# Nanobody designs against a ParE-like toxin domain

The target is a bacterial ParE-like toxin domain-containing protein.

Target sequence: MKIARTRSFKKEYEKLEVMMRDAVDKKLILLLKNSRHPSLRFKKVKGHAGIWEISITMHYRLLLLIEDNCYTMLRIGTHDILNKI

Starting nanobody, numbered sequentially along the chain: DVQLVESGGGSVQAGGSLRLSCAASGKTFSIITMGWFRQAPGKEREGVAAGDRSDGDTYYADSVKGRFTVSLDNAENTVYLQMNSLKPEDTALYYCAASRIFSGLWNRREAYDYWGQGTQVTVSS

The predicted pose of the binder on its target:
């Protein structure tokens, strides 16, 4: 699996504090190693075909698109990002 | 499944220049970030510079800004480190590293999946 990102994701990620960026990176490494790991809480986003969610922390979520061999990082933020899509 | 081979290390006098190269081979399509770390004796390995293949962005440690330039040749799967105005403090074993993820923590070794063997840089006063 390959990873890509949108400009929105890059901008949101760069605004995160250092410890949150570290948490994101660790979860992306885990996603590449074992996409079924329970801590990811990997699930489909209702009403948005092809969009998936993983949990970074209790409050932070990452939205991604899954295409052939590619995870595209779409958004990163608190629960509120689910309301903006 | 990815091999990294550094070259270009050596000895120079203070104020001199060196150019390091790191060639990647194997399953290189998945590599997004390539970077350079260094470790002096008795010190922790520290991030020096990195480049993102997807957008061309580059990152530098404050101690090397303006003196070092990282560049990427995606066609050759190679990252370079041009080191100018070298100081004795730059003396270290320099490692190439590569990552399958984007890293806003480009200077954190945990973000990198693949590592080279290192190439020695020695700067005499």
């Amino acid at each position: 699996m390959k990873i890509a990102r949108t400009r929105s994701f890059k901008k949101e990620y760069e605004k995160l504090e250092v410890m949150m960026r570290d948490a994101v990176d660790k979860k992306l490494i885990l996603l590449l190693k074992n996409s079924r790991h329970p801590s990811l809480r990997f699930k489909k986003v209702k009403g948005h075909a092809g969009i998936w969610e993983i949990s970074i922390t209790m409050h932070y979520r990452l939205l991604l698109l899954i295409e052939d061999n590619c995870y595209t990082m779409l958004r990163i933020g608190t629960h509120d990002i689910l309301n903006k899509i | 499944d990815v091999q990294l081979v550094e070259s270009g290390g050596g000895s120079v006098q203070a104020g001199g220049s060196l150019r390091l190269s790191c060639a990647a081979s194997g399953k290189t399509f998945s590599i997004i970030t390539m970077g350079w770390f260094r470790q002096a004796p008795g010190k922790e390995r520290e991030g020096v510079a990195a480049g993102d293949r997807s957008d061309g962005d580059t990152y530098y440690a404050d101690s090397v800004k303006g003196r070092f330039t990282v560049s990427l040749d995606n066609a050759e799967n190679t990252v370079y480190l041009q080191m100018n105005s070298l100081k004795p403090e730059d003396t270290a074993l320099y490692y190439c590293a590569a990552s399958r993820i984007f890293s806003g923590l480009w200077n954190r070794r945990e973000a990198y999946d693949y590592w080279g063997q290192g190439t020695q840089v020695t700067v005499s006063s």

All structures and binding outcomes here come from computation, not from measurement.

## Design 1

Three binder swaps, D to Y at position 57 in CDR2, and R to Y at 100 and F to Q at 102 in CDR3, are computed to be unfavorable. Neither this design nor its parent, the starting nanobody, docks reliably, so contacts cannot explain the difference.

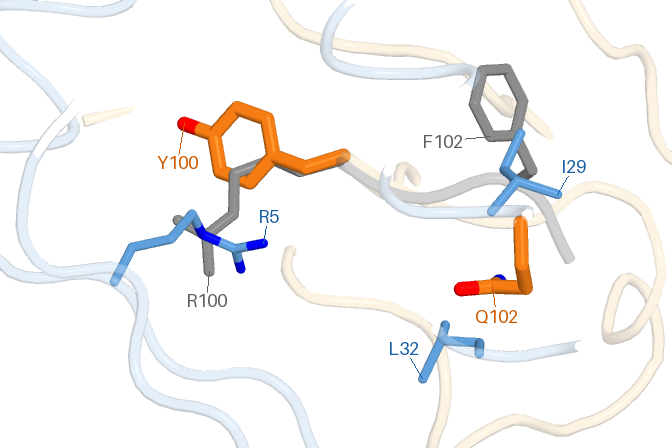
Swaps at 100 and 102 near target R5, I29 and L32, with old side chains gray, new ones orange and target residues blue. In every panel, a dashed line is a polar contact in that particular model; some don't hold up in repeat predictions, and the text doesn't count them.

## Design 2

Alone, F to Q at position 102 is computed to be unfavorable. The pose remains uncertain, though trading an aromatic ring for a polar amide may give up useful packing surface.

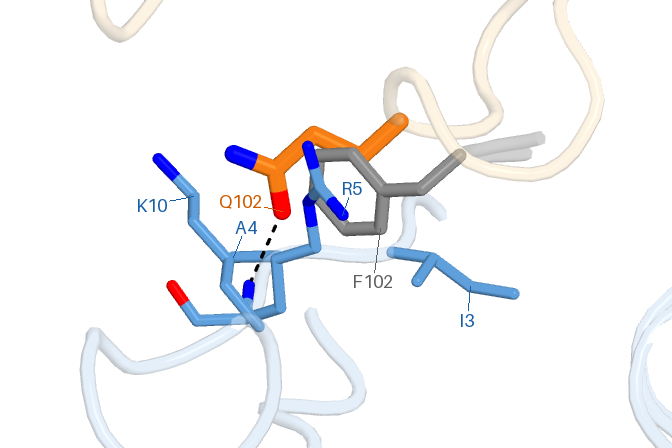
F to Q at 102, near target I3, A4, R5 and K10.

## Design 3

R to L at position 100 and W to F at 106, both in CDR3, are together computed to be unfavorable. There is again no reliable pose to interpret, and the starting nanobody remains the parent.

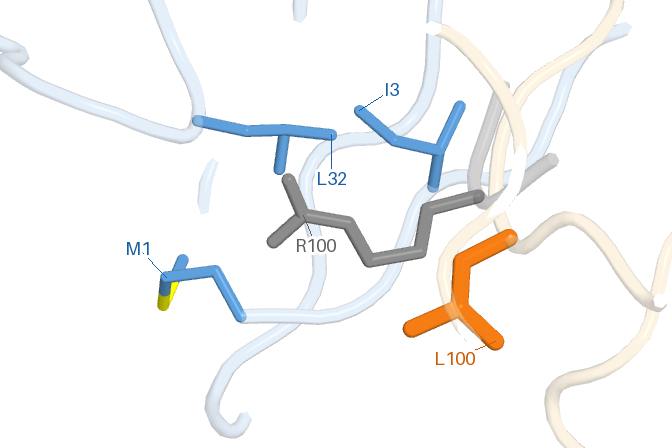
R to L at 100, near target M1, I3 and L32.

## Design 4

F to Y at position 102 is computed to be strongly favorable, and this design becomes the parent. A definite pose now emerges. Binder Y102 makes a backbone-to-backbone hydrogen bond with I3, on a target strand, and packs against target I3, A4, R5 and helical L28. A ring suits this partly hydrophobic patch, but the contacts do not show why the added hydroxyl helps.

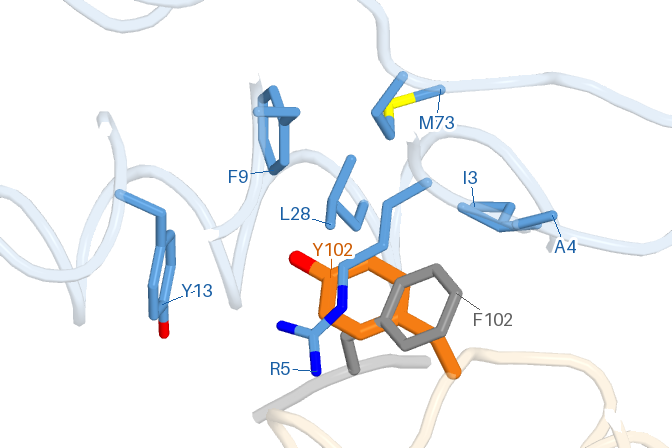
F to Y at 102, among target I3, A4, R5 and L28.

## Design 5

Two CDR3 swaps, G to D at position 104 and N to P at 107, are computed to be highly unfavorable. In the parent, binder G104 grazes target R5 and Y13, while N107 has no consistent partner. Afterward the pose is uncertain. Both swaps restrict the backbone, so either could disturb the loop.

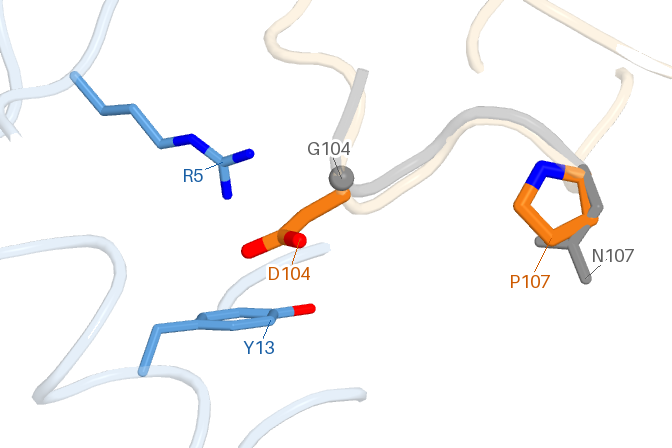
Swaps at 104 and 107 on the parent's pose, with target R5 and Y13.

## Design 6

Pairing G to D at position 104 with L to I at 105 is computed to be very unfavorable. The parent's L105 rests against D25 and I29 on a target helix, but the new design cannot be placed with confidence. Either swap could be responsible.

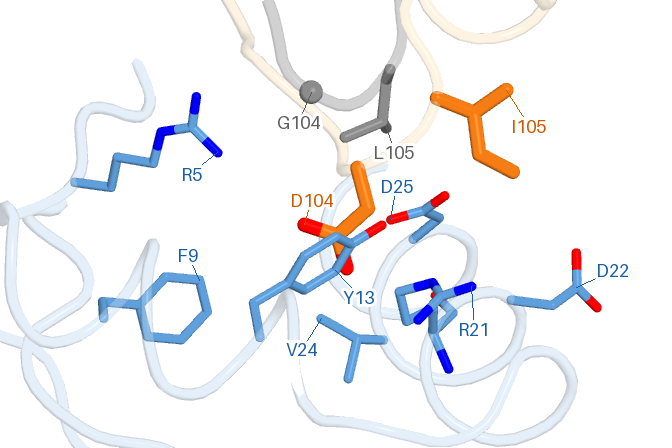
Swaps at 104 and 105 on the parent's pose, with target R5, Y13 and D25.

## Design 7

By itself, G to D at position 104 is computed to be strongly unfavorable. This swap suffices to lose the defined pose. Glycine's light contact with target R5 and Y13 may mean there is little room for a side chain, or the loop may need its flexibility.

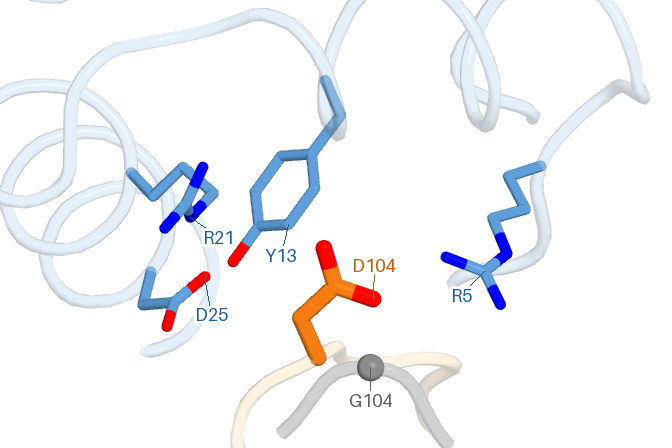
G to D at 104 on the parent's pose, with target R5, Y13 and D25.

## Design 8

F to Y at position 29 in CDR1, I to V at 101 and G to D at 104 are computed to be highly unfavorable. In the parent, binder F29 hydrogen-bonds through its backbone to target K2, and I101 packs against target I3, I29 and L32. No dependable pose survives. Since D104 does that alone, we learn little about the other swaps.

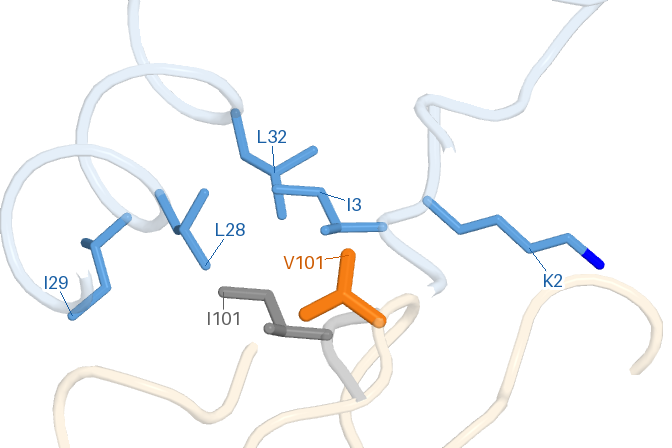
I to V at 101 on the parent's pose, with target I3, I29 and L32.

## Design 9

S to A at position 30 and I to F at 32, both in CDR1, plus I to V at 101, are computed to be very unfavorable. The parent's S30 brushes target K2, and its I32 lies against target K2 and A4. The new pose is unresolved. Phenylalanine might crowd the strand, or valine might underfill its hydrophobic patch, but neither is tested alone.

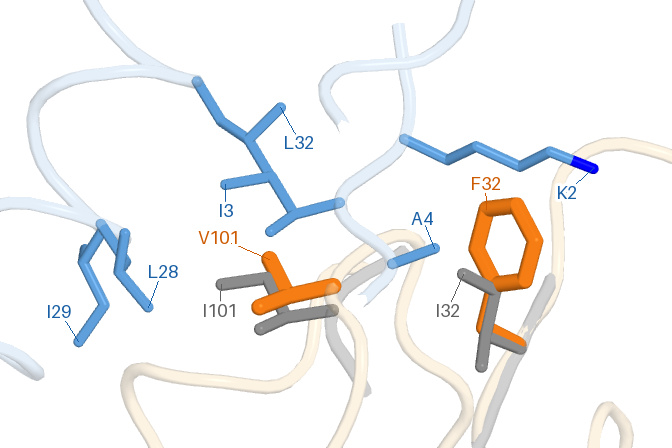
Swaps at 32 and 101 on the parent's pose, with target K2, A4, I29 and L32.

## Design 10

L to I at position 105, on its own, is computed to be strongly unfavorable. Both side chains pack against target D25 and I29, so the contacts do not explain the loss. Isoleucine branches closer to the backbone and may fit the loop less well.

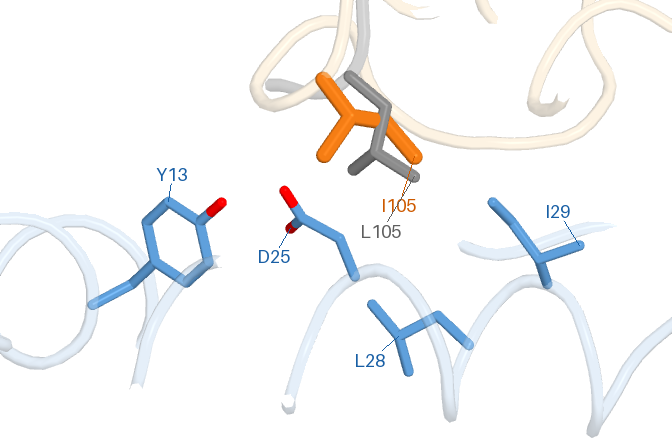
L to I at 105, beside target D25 and I29.

## Design 11

F to E at position 29, D to T at 57 and Y to F at 102 are computed to be favorable, giving a new parent. Binder F102 keeps the backbone bond to target I3 and packing on I3, R5 and L28, while trading A4 for the aromatic F9 and Y13. The hydroxyl is therefore dispensable in this setting.

Binder E29 only grazes target K2, and T57 replaces a salt bridge to target K10 with packing. Elsewhere, binder D55 gains a salt bridge to target R5, and the G104 backbone gains a hydrogen bond to target Y13. No single swap can take the credit.

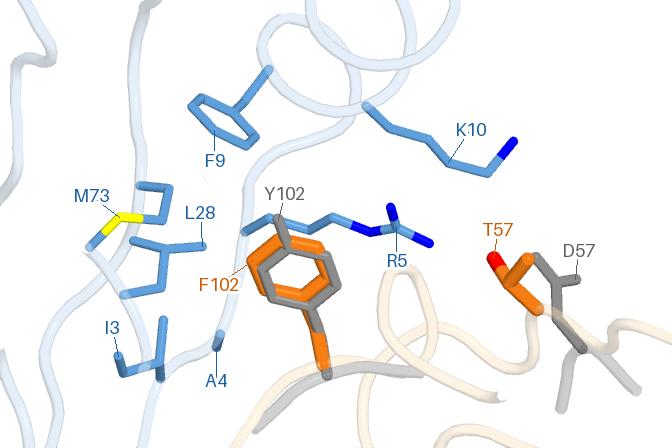
Swaps at 57 and 102, near target I3, R5, F9, K10 and L28.

## Design 12

Y to K at position 59 in CDR2, R to G at 100 and F to I at 102 are computed to be highly unfavorable. The parent's Y59 lightly touches target R5 and E14. Its R100 packs against target K2 and L32 and, like F102, pairs its backbone with target I3. The pose becomes uncertain, plausibly because two side chains supporting that pairing shrink at once.

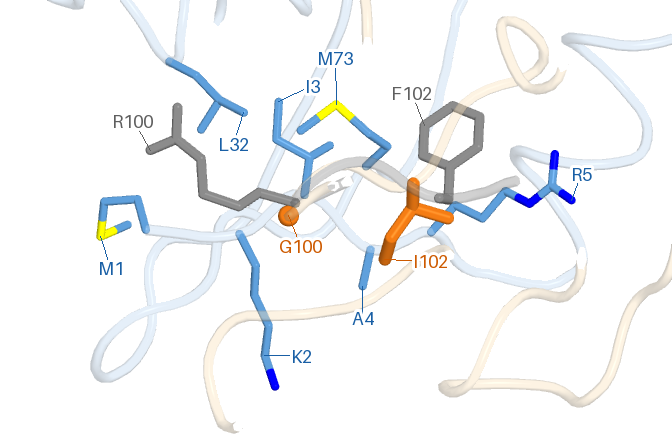
Swaps at 100 and 102 on the parent's pose, with target K2, I3, R5 and L32.

## Design 13

T to D at position 57 and S to A at 103 are computed to be favorable, and both carry forward. Where T57 only packed against target K10, D57 forms salt bridges with K10 and R5. Binder D52 also gains one with R5, while position 103 loses its faint contact with that residue. Acids gathering around basic target residues offer a likely explanation, although alanine may contribute too.

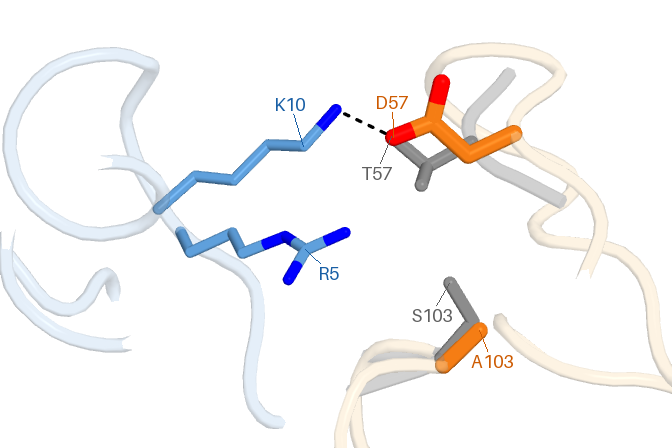
Swaps at 57 and 103, near target R5 and K10.

## Design 14

D to S at position 52, G to H at 104 and R to P at 109 are computed to be very unfavorable. Binder S52 loses the salt bridge to target R5, and H104 packs against target K10 and Y13 in place of glycine's backbone bond to Y13. Position 109 has no stable partner either way.

Binder F102 shifts from target Y13 to A4, and E110 gains packing on target I29, but the hydrogen bonds from binder E29 to target K2 and binder Y59 to target R5 disappear. New packing apparently fails to compensate for the lost polar contacts.

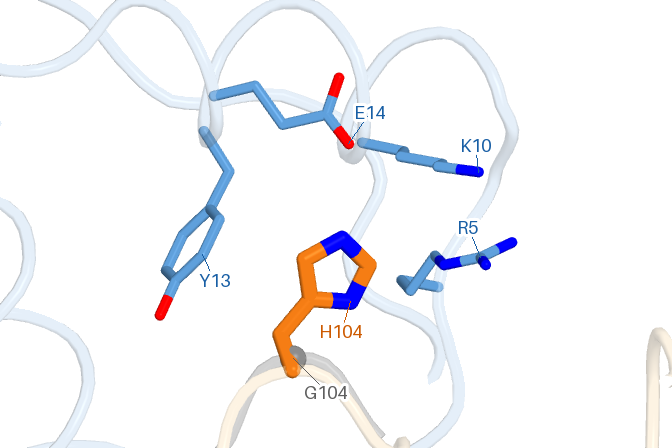
G to H at 104, near target R5, K10 and Y13.

## Design 15

R to Y at position 100 is computed to be strongly unfavorable. Tyrosine retains the packing on target K2 and L32 and the backbone bond to I3. The losses lie elsewhere: binder E29's bond to target K2, I32's packing on target I3, and D57's salt bridge to target R5. The rigid ring may nudge the neighboring loops out of position.

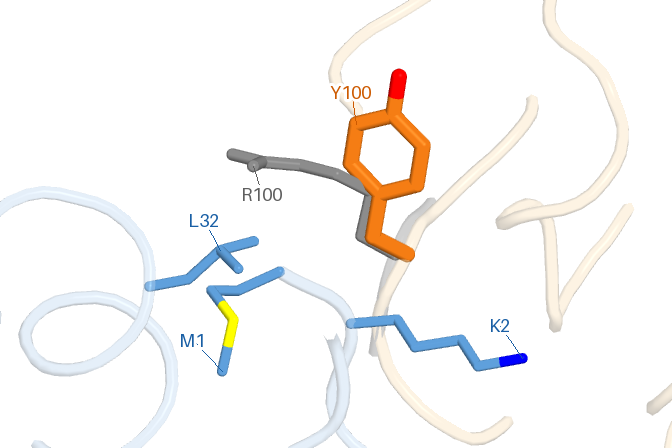
R to Y at 100, near target M1, K2 and L32.

## Design 16

R to K at position 100 with R to L at 108 is computed to be highly unfavorable. Binder K100 keeps the charge but only brushes target K2, losing the L32 packing and I3 backbone bond. Binder R108 formed salt bridges with target D22 and D25 and packed against D25, whereas L108 simply rests on target I29. Either loss could matter.

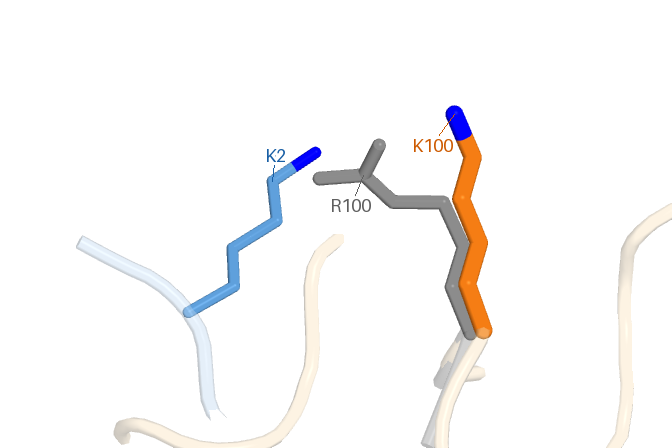
R to K at 100, beside target K2.

## Design 17

Y to D at position 59 and R to F at 100 are computed to be very unfavorable. The parent's Y59 hydrogen-bonds to target R5 and its R100 lies along the target strand, but this design has no trustworthy pose. Another acid near R5 is no guarantee of gain, though the ring at 100 may account for the result.

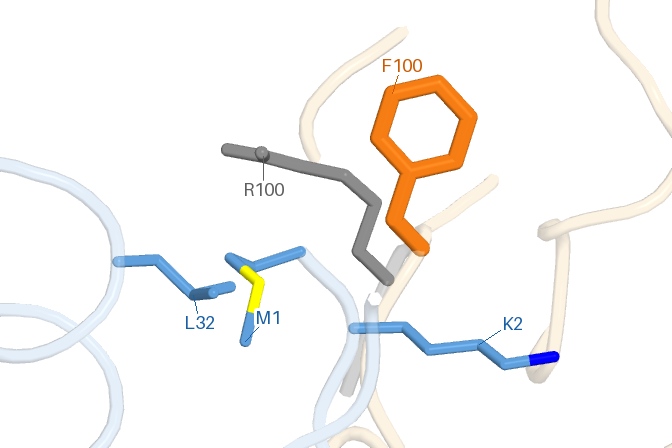
R to F at 100 on the parent's pose, with target M1, K2 and L32.

## What the target wants

Design 13 is the best overall, with a confidently modelled interface, and is computed to be far more favorable than the start. After the reversions at 57 and 102, it differs only by E29 and A103.

Final sequence: DVQLVESGGGSVQAGGSLRLSCAASGKTESIITMGWFRQAPGKEREGVAAGDRSDGDTYYADSVKGRFTVSLDNAENTVYLQMNSLKPEDTALYYCAASRIFAGLWNRREAYDYWGQGTQVTVSS

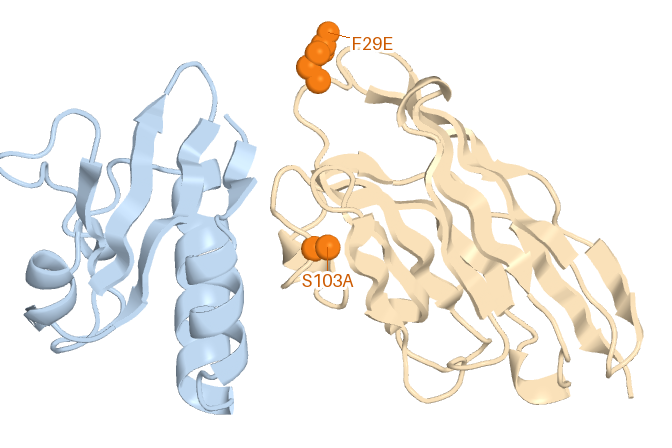
The final complex, with the target pale blue, the binder pale orange and side chains differing from the start as orange spheres.

The predictions favor a CDR3 that pairs with the target's first strand, with binder R100 and an aromatic residue at 102 both bonding to the I3 backbone. Binder I101, F102, L105 and A111 cover the hydrophobic surface around target I3, F9, Y13, L28, I29 and L32. From CDR1, I32 packs on the strand and the E29 backbone bonds to target K2.

They also favor complementary charges: binder D52, D55 and D57 around target R5, supported by Y59, with D57 also reaching target K10, and binder R108 facing target D22 and D25.

The changes to avoid, by these predictions, are glutamine at 102, aspartate in place of G104, isoleucine at 105 and tyrosine at 100. Other replacements of R100, and removal of the charge at 52 or 108, also fare poorly, but only in combinations, so those cautions are less certain.